# Reading an Interface: Mutations in a Minibinder against Bacterial Histidine--tRNA Ligase

The surface covered by this binder has two characters. One part is an exposed strand, whose backbone can pair with a strand from a partner. Beside it lie helices offering a greasy patch of leucine, valine and phenylalanine, edged with acidic residues. The target is bacterial histidine--tRNA ligase, the enzyme that loads histidine onto its tRNA, and the binder is a 94-residue minibinder.

Structures and verdicts here are both computed estimates of interface quality, with no experiment behind them. Whether any of these designs really binds is unknown.

Target: MAITGIKGFNDILPGEVEKWQYIEATARKVFGLYGFSEIRIPILEKTELFARSIGDATDIVEKEMYSFVDKGENRVTLRPEGTASVMRAFIEHKLYALDSVSKLYYMGPMFRYERPQKGRYRQFHQIGAEVTGVNDPMIDAQVLNMLCQFFC

Starting binder: DDDFEDLLVALLKAVAKVLKEFFKDDDGTEMEVKAKVVDDDDDDGDRRRGIELELQVDDDNLQILVKVKIIHHSNDDDDDDDDRHVTVRILLFQ

The two are predicted to dock like this:
Amino acid sequence: MAITGIKGFNDILPGEVEKWQYIEATARKVFGLYGFSEIRIPILEKTELFARSIGDATDIVEKEMYSFVDKGENRVTLRPEGTASVMRAFIEHKLYALDSVSKLYYMGPMFRYERPQKGRYRQFHQIGAEVTGVNDPMIDAQVLNMLCQFFC
Amino acid sequence: DDDFEDLLVALLKAVAKVLKEFFKDDDGTEMEVKAKVVDDDDDDGDRRRGIELELQVDDDNLQILVKVKIIHHSNDDDDDDDDRHVTVRILLFQ
Repeated sequence: MAITGIKGFNDILPGEVEKWQYIEATARKVFGLYGFSEIRIPILEKTELFARSIGDATDIVEKEMYSFVDKGENRVTLRPEGTASVMRAFIEHKLYALDSVSKLYYMGPMFRYERPQKGRYRQFHQIGAEVTGVNDPMIDAQVLNMLCQFFC
Repeated sequence: DDDFEDLLVALLKAVAKVLKEFFKDDDGTEMEVKAKVVDDDDDDGDRRRGIELELQVDDDNLQILVKVKIIHHSNDDDDDDDDRHVTVRILLFQ
């Protein structure tokens, strides 16, 4: 019996991966032009991180998280999004003390548990950016101009 | 302020139009734009104000979801602690 991949966790083969490489390279170039720094966050986090962050959107919290108990009996979750992890790292490493505005971006896989009819979304890719700090509307304009440069 | 929110919605619609032309050869391409105003207070006097924008482009071979959140946090007692948090997410599904 041959071992096959898990439904909803797809391979991206040669021939298709080049489109993803192009998108990622474009993102790095555009983020760099706008002063963003890359942050790389863990795939696995303590479950409580997401429970506190997602609590406002009740139907996407526990039912949609890929959570388990590891061998050390810690409750852990495969990240369903990057914002909570970035904010955790931002606070943990006191990045707020470095600049009045923080511009961070990240790329990578994200995970959610969906019902079988939606299994193709269990592992997906996200390019994300977080800007924190000064209350200045010019930042909003910069972000929108960045999006336009990325897609146009 | 309402003019800025209108500008953000208009810009997202322009981006959606460009994306629709990029995928024009595929009859299965669908686009949806959603906007939501956020205005929340909690018991401690903290206030979240802003806008959430979502653009979804569905195509047979690729789905793109762009989310933009622009949220500022304020405390009635301390204007110097006002913060703005902008989140952009580009989700890619195959």

In the starting model, binder strand 4 runs along target residues H125 to G133. Binder residues R84, V86, V88, I90 and L92 make backbone hydrogen bonds with target G133, V131, A129, I127 and H125. The residues between them, such as T87, R89 and L91, reach target E130, E81, T83, Q126 and F124. Binder helix 1 lays F4, L8, L11, V15 and L19 against the target's helices, around D140, L144 and F151.

Each round changes the incumbent, the best design so far. Try to guess each verdict before reading it.

## Round 1: L11N/L19A/F93Y

Two mutations fall on helix 1, where L11 rests on target L144 and L19 on target F151. The third is near the end of strand 4, where F93 sits against target Y121 and F124. With L11N/L19A/F93Y, the association of this binder with the target is predicted to hold, and the incumbent stays. N11 still meets L144 and Y93 keeps both aromatic neighbors, while A19 loses its steady contact. Y93 probably fits because it remains aromatic.

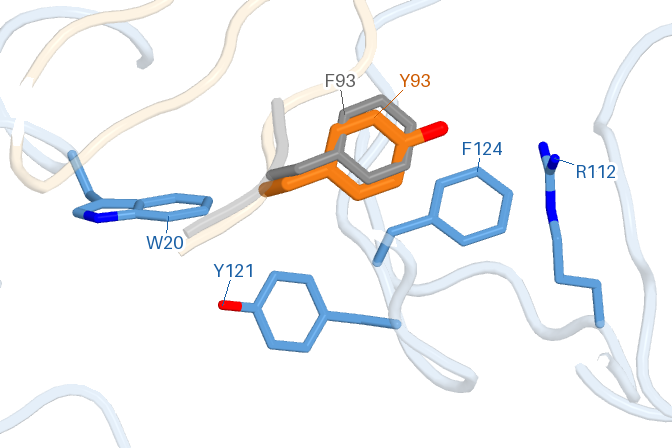
Close-up of F93Y in the binder, with the old side chain gray, the new one orange, and target residues W20, R112, Y121 and F124 blue. In every panel, a dashed line is a polar contact in that particular model; the description keeps to bonds found in a majority of the models.

## Round 2: L8E/I70W/I90V/L92F

L8 on helix 1 covers target L144, and I70 on strand 3 lies against target D140. On strand 4, I90 touches target F150 and F151, L92 touches W20 and I23, and both pair with the target's backbone. Predicted binding verdict, L8E/I70W/I90V/L92F in the binder: worsened. The incumbent is kept. The model no longer places this interface reliably, so no new contacts can be read. An acidic E8 facing a leucine is a plausible liability, but the four mutations cannot be separated.

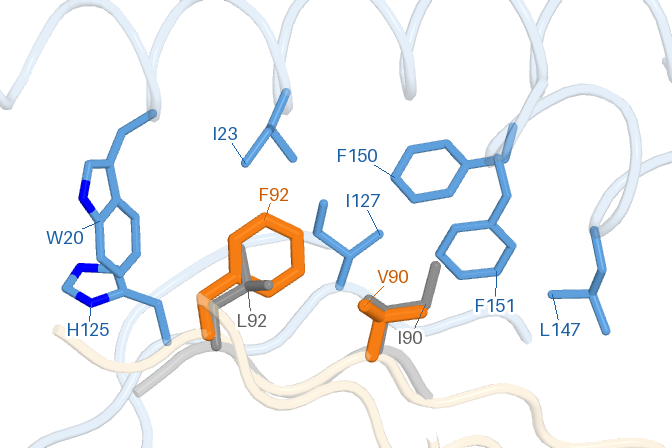
Close-up of L92F and I90V in the binder, near target residues W20, I23, H125, I127, L147, F150 and F151.

## Round 3: L8R/L19I/V88M/I90H

On helix 1, L8 covers target L144 and L19 covers F151. On strand 4, V88 meets target L147 and I90 meets F150 and F151, each also bonded through its backbone. Predicted affinity for the L8R/L19I/V88M/I90H variant goes down, and the incumbent remains. Again the modelled interface is too uncertain to give contacts. R8 and H90 both bring polarity to nonpolar surroundings, which may contribute, though nothing here isolates either.

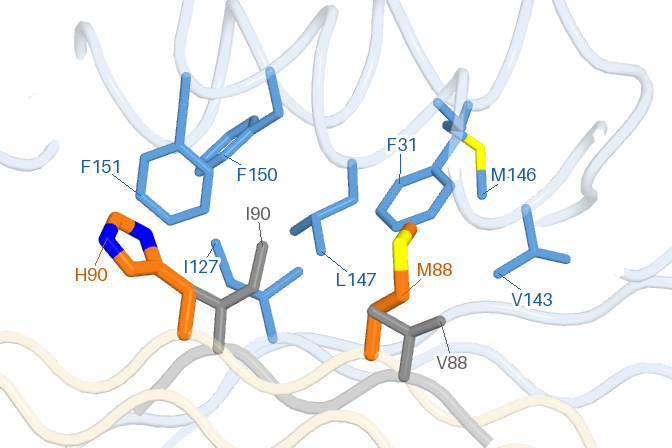
Close-up of I90H and V88M in the binder, near target residues F31, I127, V143, M146, L147, F150 and F151.

## Round 4: F4L/L11W/V68Q/Q94H

F4 and L11 on helix 1 rest on target D140 and L144. V68 on strand 3 only grazes target L147. Q94, in the closing loop, hydrogen-bonds to target E16 and lies against W20. In comparison to the incumbent, the binder carrying F4L/L11W/V68Q/Q94H shows a predicted loss of affinity for the target, and is set aside. With no dependable placement for the new side chains, the contacts cannot explain the result. The bulk of W11 is one possible burden among four changes.

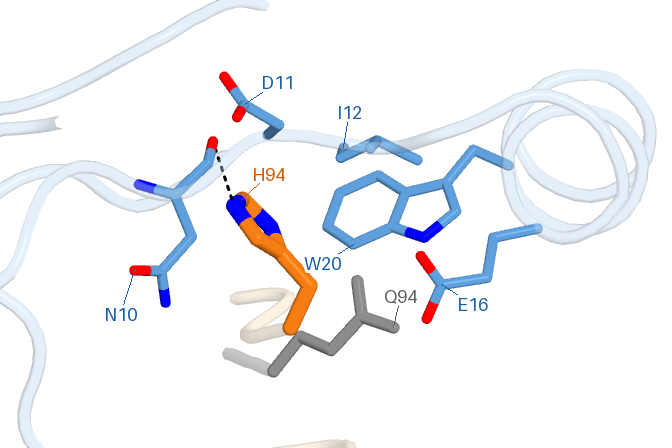
Close-up of Q94H in the binder, near target residues N10, D11, I12, E16 and W20.

## Round 5: V88L/Q94R

V88, in mid-strand 4, lies on target L147 and pairs with the backbone of A129. Q94 hydrogen-bonds to target E16 and leans on W20. Against the incumbent, V88L/Q94R is predicted to leave an unchanged binder, so neither mutation is carried forward. L88 keeps the backbone pairing but loses L147. R94 forms a salt bridge with E16, a hydrogen bond to the backbone of D11, and contacts with I12 and W20. Positive charge suits this acidic corner, and that may offset the loss at position 88.

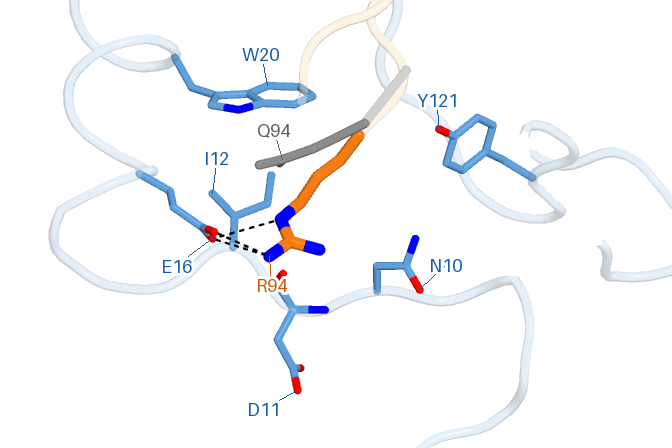
Close-up of Q94R in the binder, near target residues N10, D11, I12, E16, W20 and Y121.

## Round 6: R89Q

R89 on strand 4 forms a salt bridge with target E81, hydrogen-bonds to T83 and rests on Q126. This round swaps its charged side chain for a neutral polar one. With R89Q, the association of this binder with the target is predicted to improve, and Q89 joins the incumbent. Q89 hydrogen-bonds to both E81 and T83 and still covers Q126, while neighboring T87 gains contact with T83. The likely lesson is that polarity matters here more than a full charge.

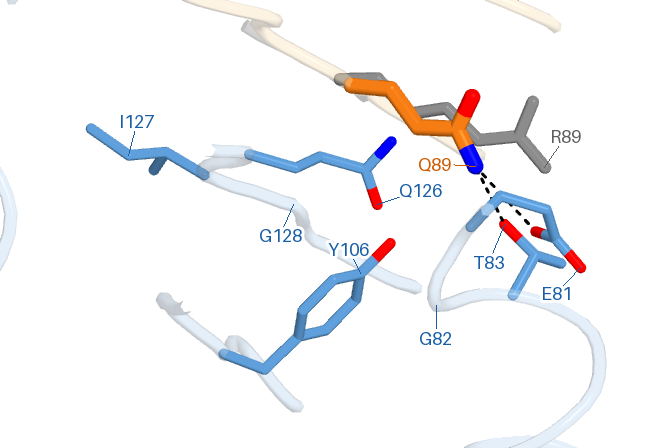
Close-up of R89Q in the binder, near target residues E81, G82, T83, Y106, Q126, I127 and G128.

## Round 7: L91N

L91, two residues along strand 4, lies against target F124 and Q126. The mutation replaces a greasy side chain with a polar one of similar size. Predicted binding verdict, L91N in the binder: improved. N91 enters the incumbent. It keeps its contact with F124 and adds a hydrogen bond to Q126, although binder F93 loses its contact with R112. A polar partner for Q126 is the probable advantage.

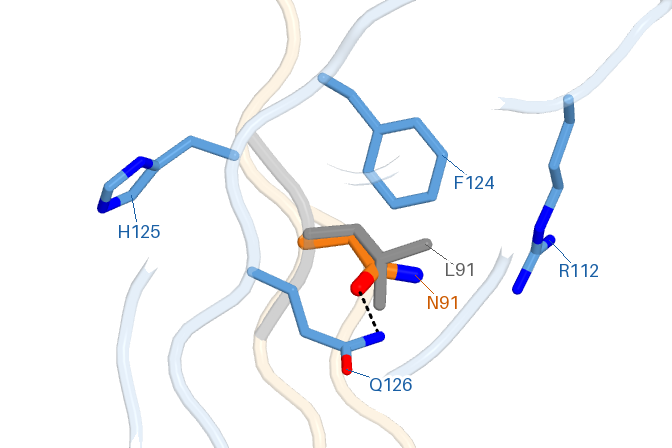
Close-up of L91N in the binder, near target residues R112, F124, H125 and Q126.

## Round 8: L11R/L19G/D60E

In the incumbent, L11 covers target L144 and C148, and L19 covers F151. D60, in a loop, has no steady target contact. Predicted affinity for the L11R/L19G/D60E variant stays the same, and the incumbent is retained. R11 still lies on L144 and hydrogen-bonds to N145, G19 merely brushes F151, and E60 stays clear of the target. Binder V15, V18 and V88 pick up nonpolar contacts while R84 drops its bond to N135, so gains and losses may balance.

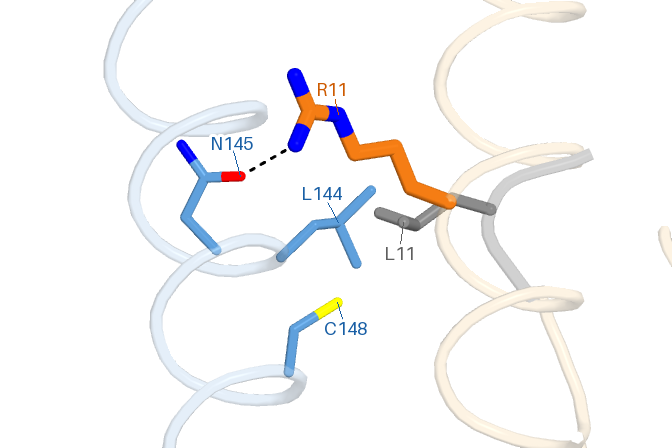
Close-up of L11R in the binder, near target residues L144, N145 and C148.

## Round 9: R84N/N91L/F93N

R84, near the start of strand 4, pairs with the backbone of target G133, hydrogen-bonds to N135 and forms a salt bridge with D140. N91 holds Q126 and touches F124; F93 sits on Y121 and F124. In comparison to the incumbent, the binder carrying R84N/N91L/F93N shows a predicted loss of affinity for the target, and goes no further. N84 keeps the backbone pairing and hydrogen-bonds to D140, L91 gives up its hydrogen bond, and N93 still meets both aromatics. Losing an aromatic at 93 and a polar group at 91 may both hurt, but the trio hides their shares.

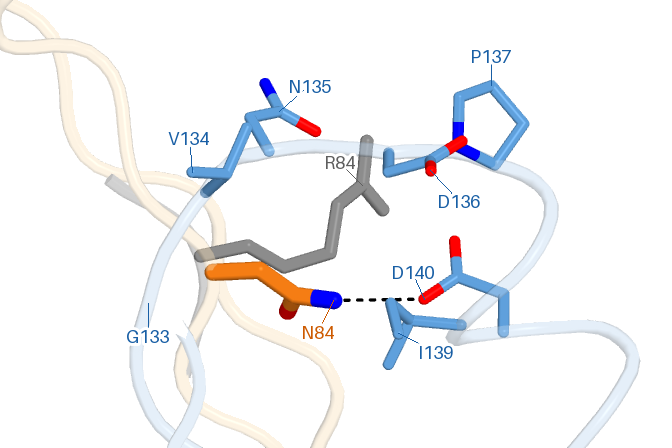
Close-up of R84N in the binder, near target residues G133, V134, N135, D136, P137, I139 and D140.

## Round 10: D83S/R84S/L92I

D83 only skims target G133. R84 holds the contacts just described, including the D140 salt bridge. L92 lies on target W20, I23 and H125 and pairs with H125's backbone. Against the incumbent, D83S/R84S/L92I is predicted to leave a better binder, and all three mutations are adopted. S84 keeps only the pairing with G133, S83 brushes G133, V134 and N135, and I92 keeps W20 and its backbone bond. The lost salt bridge is evidently not essential in the model, but these contacts do not explain the gain.

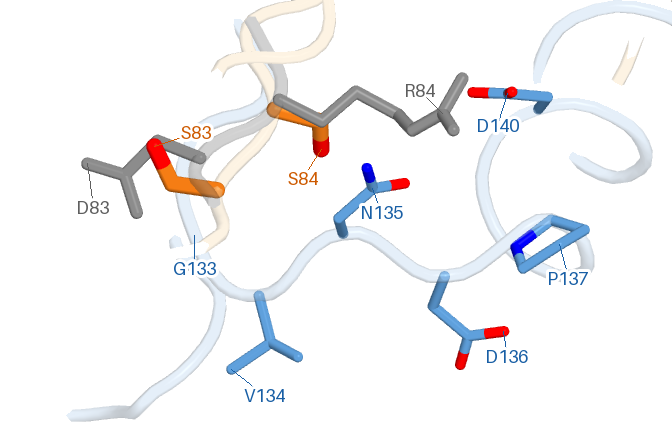
Close-up of R84S and D83S in the binder, near target residues G133, V134, N135, D136, P137 and D140.

## Round 11: F4I/L8A

Both mutations trim helix 1, where F4 covers target D140 and L144, and L8 covers L144. With F4I/L8A, the association of this binder with the target is predicted to hold; the incumbent is unchanged. I4 has no steady contact and A8 only skims L144. Meanwhile Q94, at the far end of the interface, regains a hydrogen bond to E16 and contact with W20, which perhaps compensates.

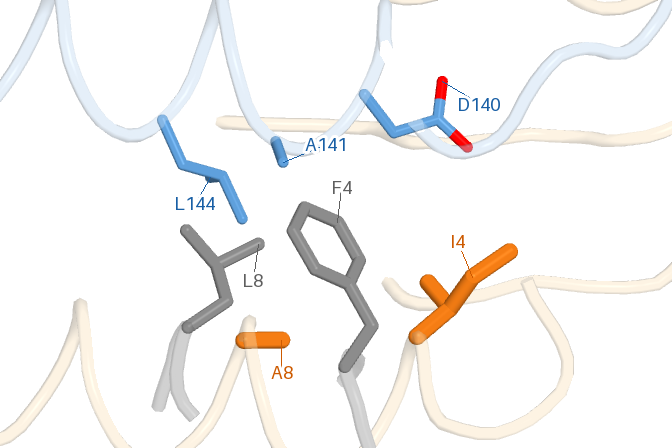
Close-up of F4I and L8A in the binder, near target residues D140, A141 and L144.

## Round 12: Q89A

Q89 hydrogen-bonds to target E81 and T83 and lies on Q126. Alanine cannot make those side-chain hydrogen bonds. Predicted binding verdict, Q89A in the binder: worsened. Q89 therefore stays in the incumbent. A89 touches only Q126, the binder's pose shifts, and F4 leaves D140. Since this mutation stands alone, the missing polar group is the likely cause.

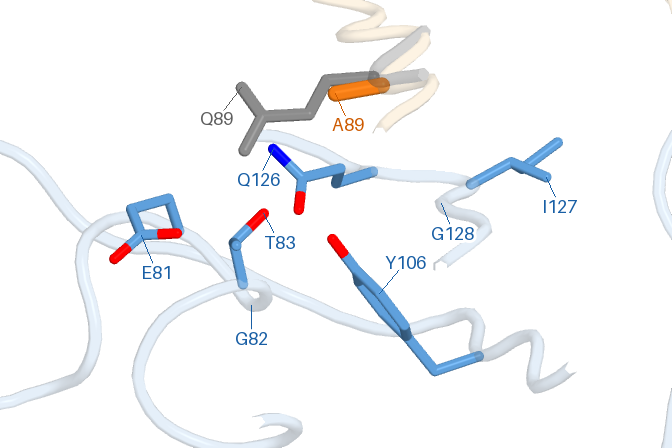
Close-up of Q89A in the binder, near target residues E81, G82, T83, Y106, Q126, I127 and G128.

## Round 13: I70L/N91G/Q94S

I70 on strand 3 skims target D140. N91 rests on F124 and hydrogen-bonds to Q126, and Q94 loosely approaches residues including E16 and W20. Predicted affinity for the I70L/N91G/Q94S variant goes down, and the incumbent stands. G91 is left with glancing contact, while L70 and S94 behave much like their predecessors. Glycine has no side chain to replace the asparagine's hydrogen bond, a likely but unisolated contributor.

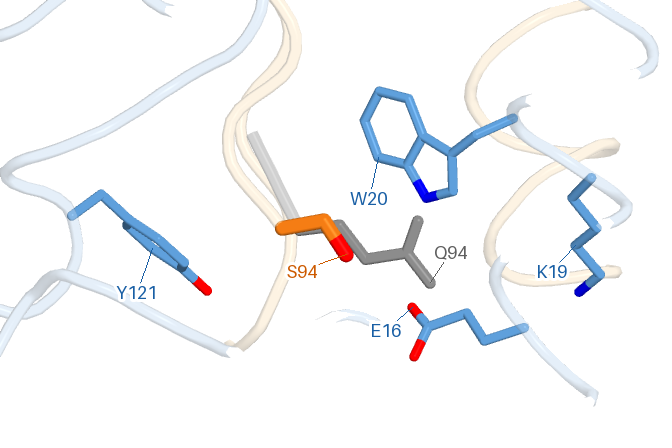
Close-up of Q94S in the binder, near target residues E16, K19, W20 and Y121.

## Round 14: F4H

F4, near the start of helix 1, covers target D140 and L144. Histidine is smaller and more polar. In comparison to the incumbent, the binder carrying F4H shows no predicted change in affinity for the target, and F4 remains. H4 makes no steady contact, though binder Q94 settles against W20. The model apparently does not depend on this edge of the helix.

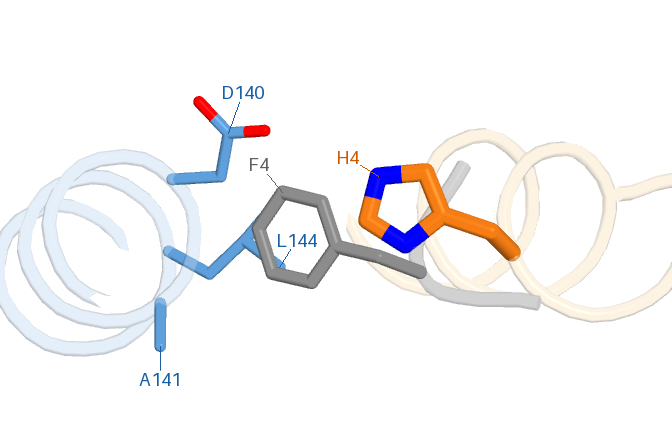
Close-up of F4H in the binder, near target residues D140, A141 and L144.

## Round 15: V88T

V88 pairs with the backbone of target A129. Threonine is close to valine in size but carries a hydroxyl. Against the incumbent, V88T is predicted to leave a poorer binder, and it is dropped. T88 keeps the backbone pairing, and Q94 even gains a hydrogen bond to E16, so the contacts do not show the cost. A polar group in a nonpolar setting is a reasonable suspicion.

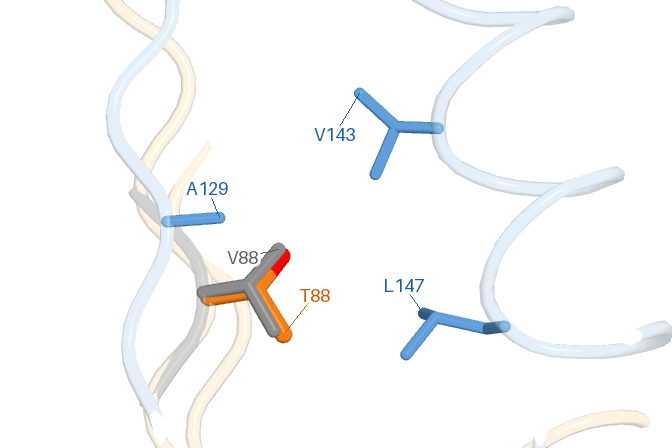
Close-up of V88T in the binder, near target residues A129, V143 and L147.

## Round 16: V88I

The same V88, paired with target A129, now becomes a larger greasy residue. With V88I, the association of this binder with the target is predicted to hold, and V88 is kept. I88 preserves the pairing and adds side-chain contact with A129, and binder I70 reaches V143. However, the pose shifts, and F4, L8 and L11 lose contacts on the helix side. The extra bulk may gain in one place what it costs in another.

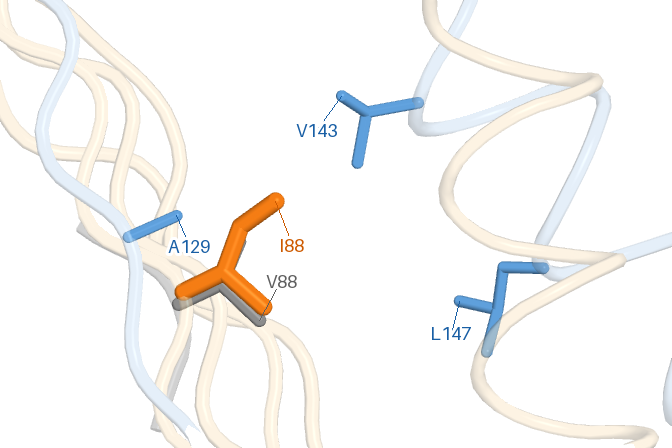
Close-up of V88I in the binder, near target residues A129, V143 and L147.

## Round 17: V18F/V86T

V18 on helix 1 has no steady target contact in the incumbent. V86 on strand 4 pairs with the backbone of target V131 and lies on V143. Predicted binding verdict, V18F/V86T in the binder: improved. Both mutations pass into the incumbent. F18 now covers target F151, while T86 keeps both of its contacts. The larger aromatic plausibly fills space that valine left open, though the pair was not split.

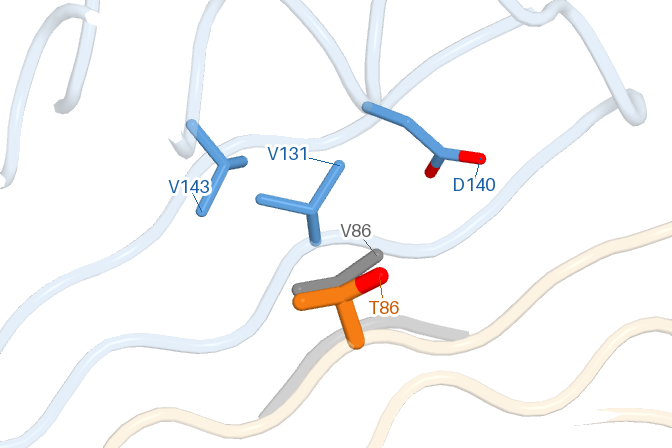
Close-up of V86T in the binder, near target residues V131, D140 and V143.

## Round 18: L7A/F22V/D82N/T87L

L7 on helix 1 skims target L144, and F22, further along, lies on K19, Y22 and I23. D82 brushes target V134 and N135. T87 touches T83 and E130 and hydrogen-bonds to E130. Predicted affinity for the L7A/F22V/D82N/T87L variant goes up, and all four mutations are carried forward. V22 keeps its three neighbors, N82 changes little, A7 has no steady contact, and L87 retains only T83. Binder F18 gains target Y22 and L19 gains I23, so fuller nonpolar contact along the helix may help.

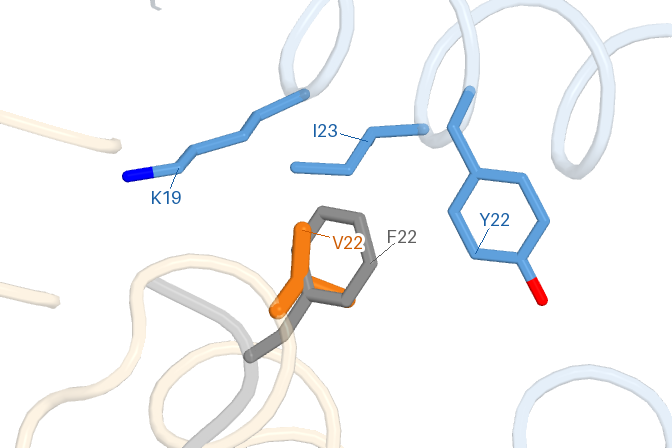
Close-up of F22V in the binder, near target residues K19, Y22 and I23.

## The final design

The last incumbent is the overall best, with a large predicted improvement over the start. It carries L7A, V18F, F22V, D82N, D83S, R84S, V86T, T87L, R89Q, L91N and L92I.

Final binder: DDDFEDALVALLKAVAKFLKEVFKDDDGTEMEVKAKVVDDDDDDGDRRRGIELELQVDDDNLQILVKVKIIHHSNDDDDDDNSSHTLVQINIFQ

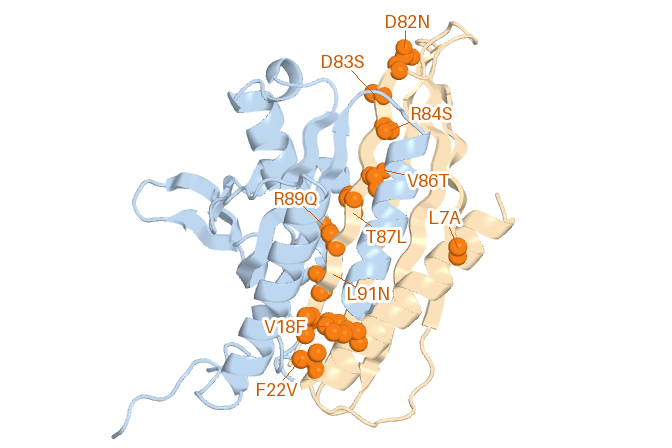
The whole final complex, with the target pale blue, the binder pale orange, and the side chains that differ from the start shown as orange spheres.

## What this target wants from a binder

The predictions favor a strand that pairs with target residues H125 to G133, the role of binder positions 84, 86, 88, 90 and 92. Position 88 is best kept nonpolar: isoleucine holds, threonine alone does worse. Serine at 84 and isoleucine at 92 appear in a winning trio, so their separate value is unproven.

The clearest lessons lie between those pairing positions. At 89, a neutral side chain that hydrogen-bonds to target E81 and T83 is favored; glutamine beats arginine, and alanine loses ground. At 91, asparagine, which meets Q126 and F124, beats leucine. An aromatic at 93 looks sensible beside Y121 and F124, since tyrosine is tolerated within a group, while asparagine appears only in a losing one.

On the helix, the predictions favor nonpolar cover over target L144, F151, Y22 and I23, with phenylalanine at 18 a promising but unisolated choice. Position 4 is forgiving, as histidine there changes nothing. Position 11 tolerates asparagine or arginine within groups, but tryptophan appears only in a failing one. Charge at position 8 is best avoided, with some doubt, because both charged variants came in losing groups.

At the closing loop, glutamine or arginine at 94 can engage target E16. Above all, contact lists are only a guide: in these models a lost salt bridge accompanies a gain, and an intact backbone pairing does not prevent a loss.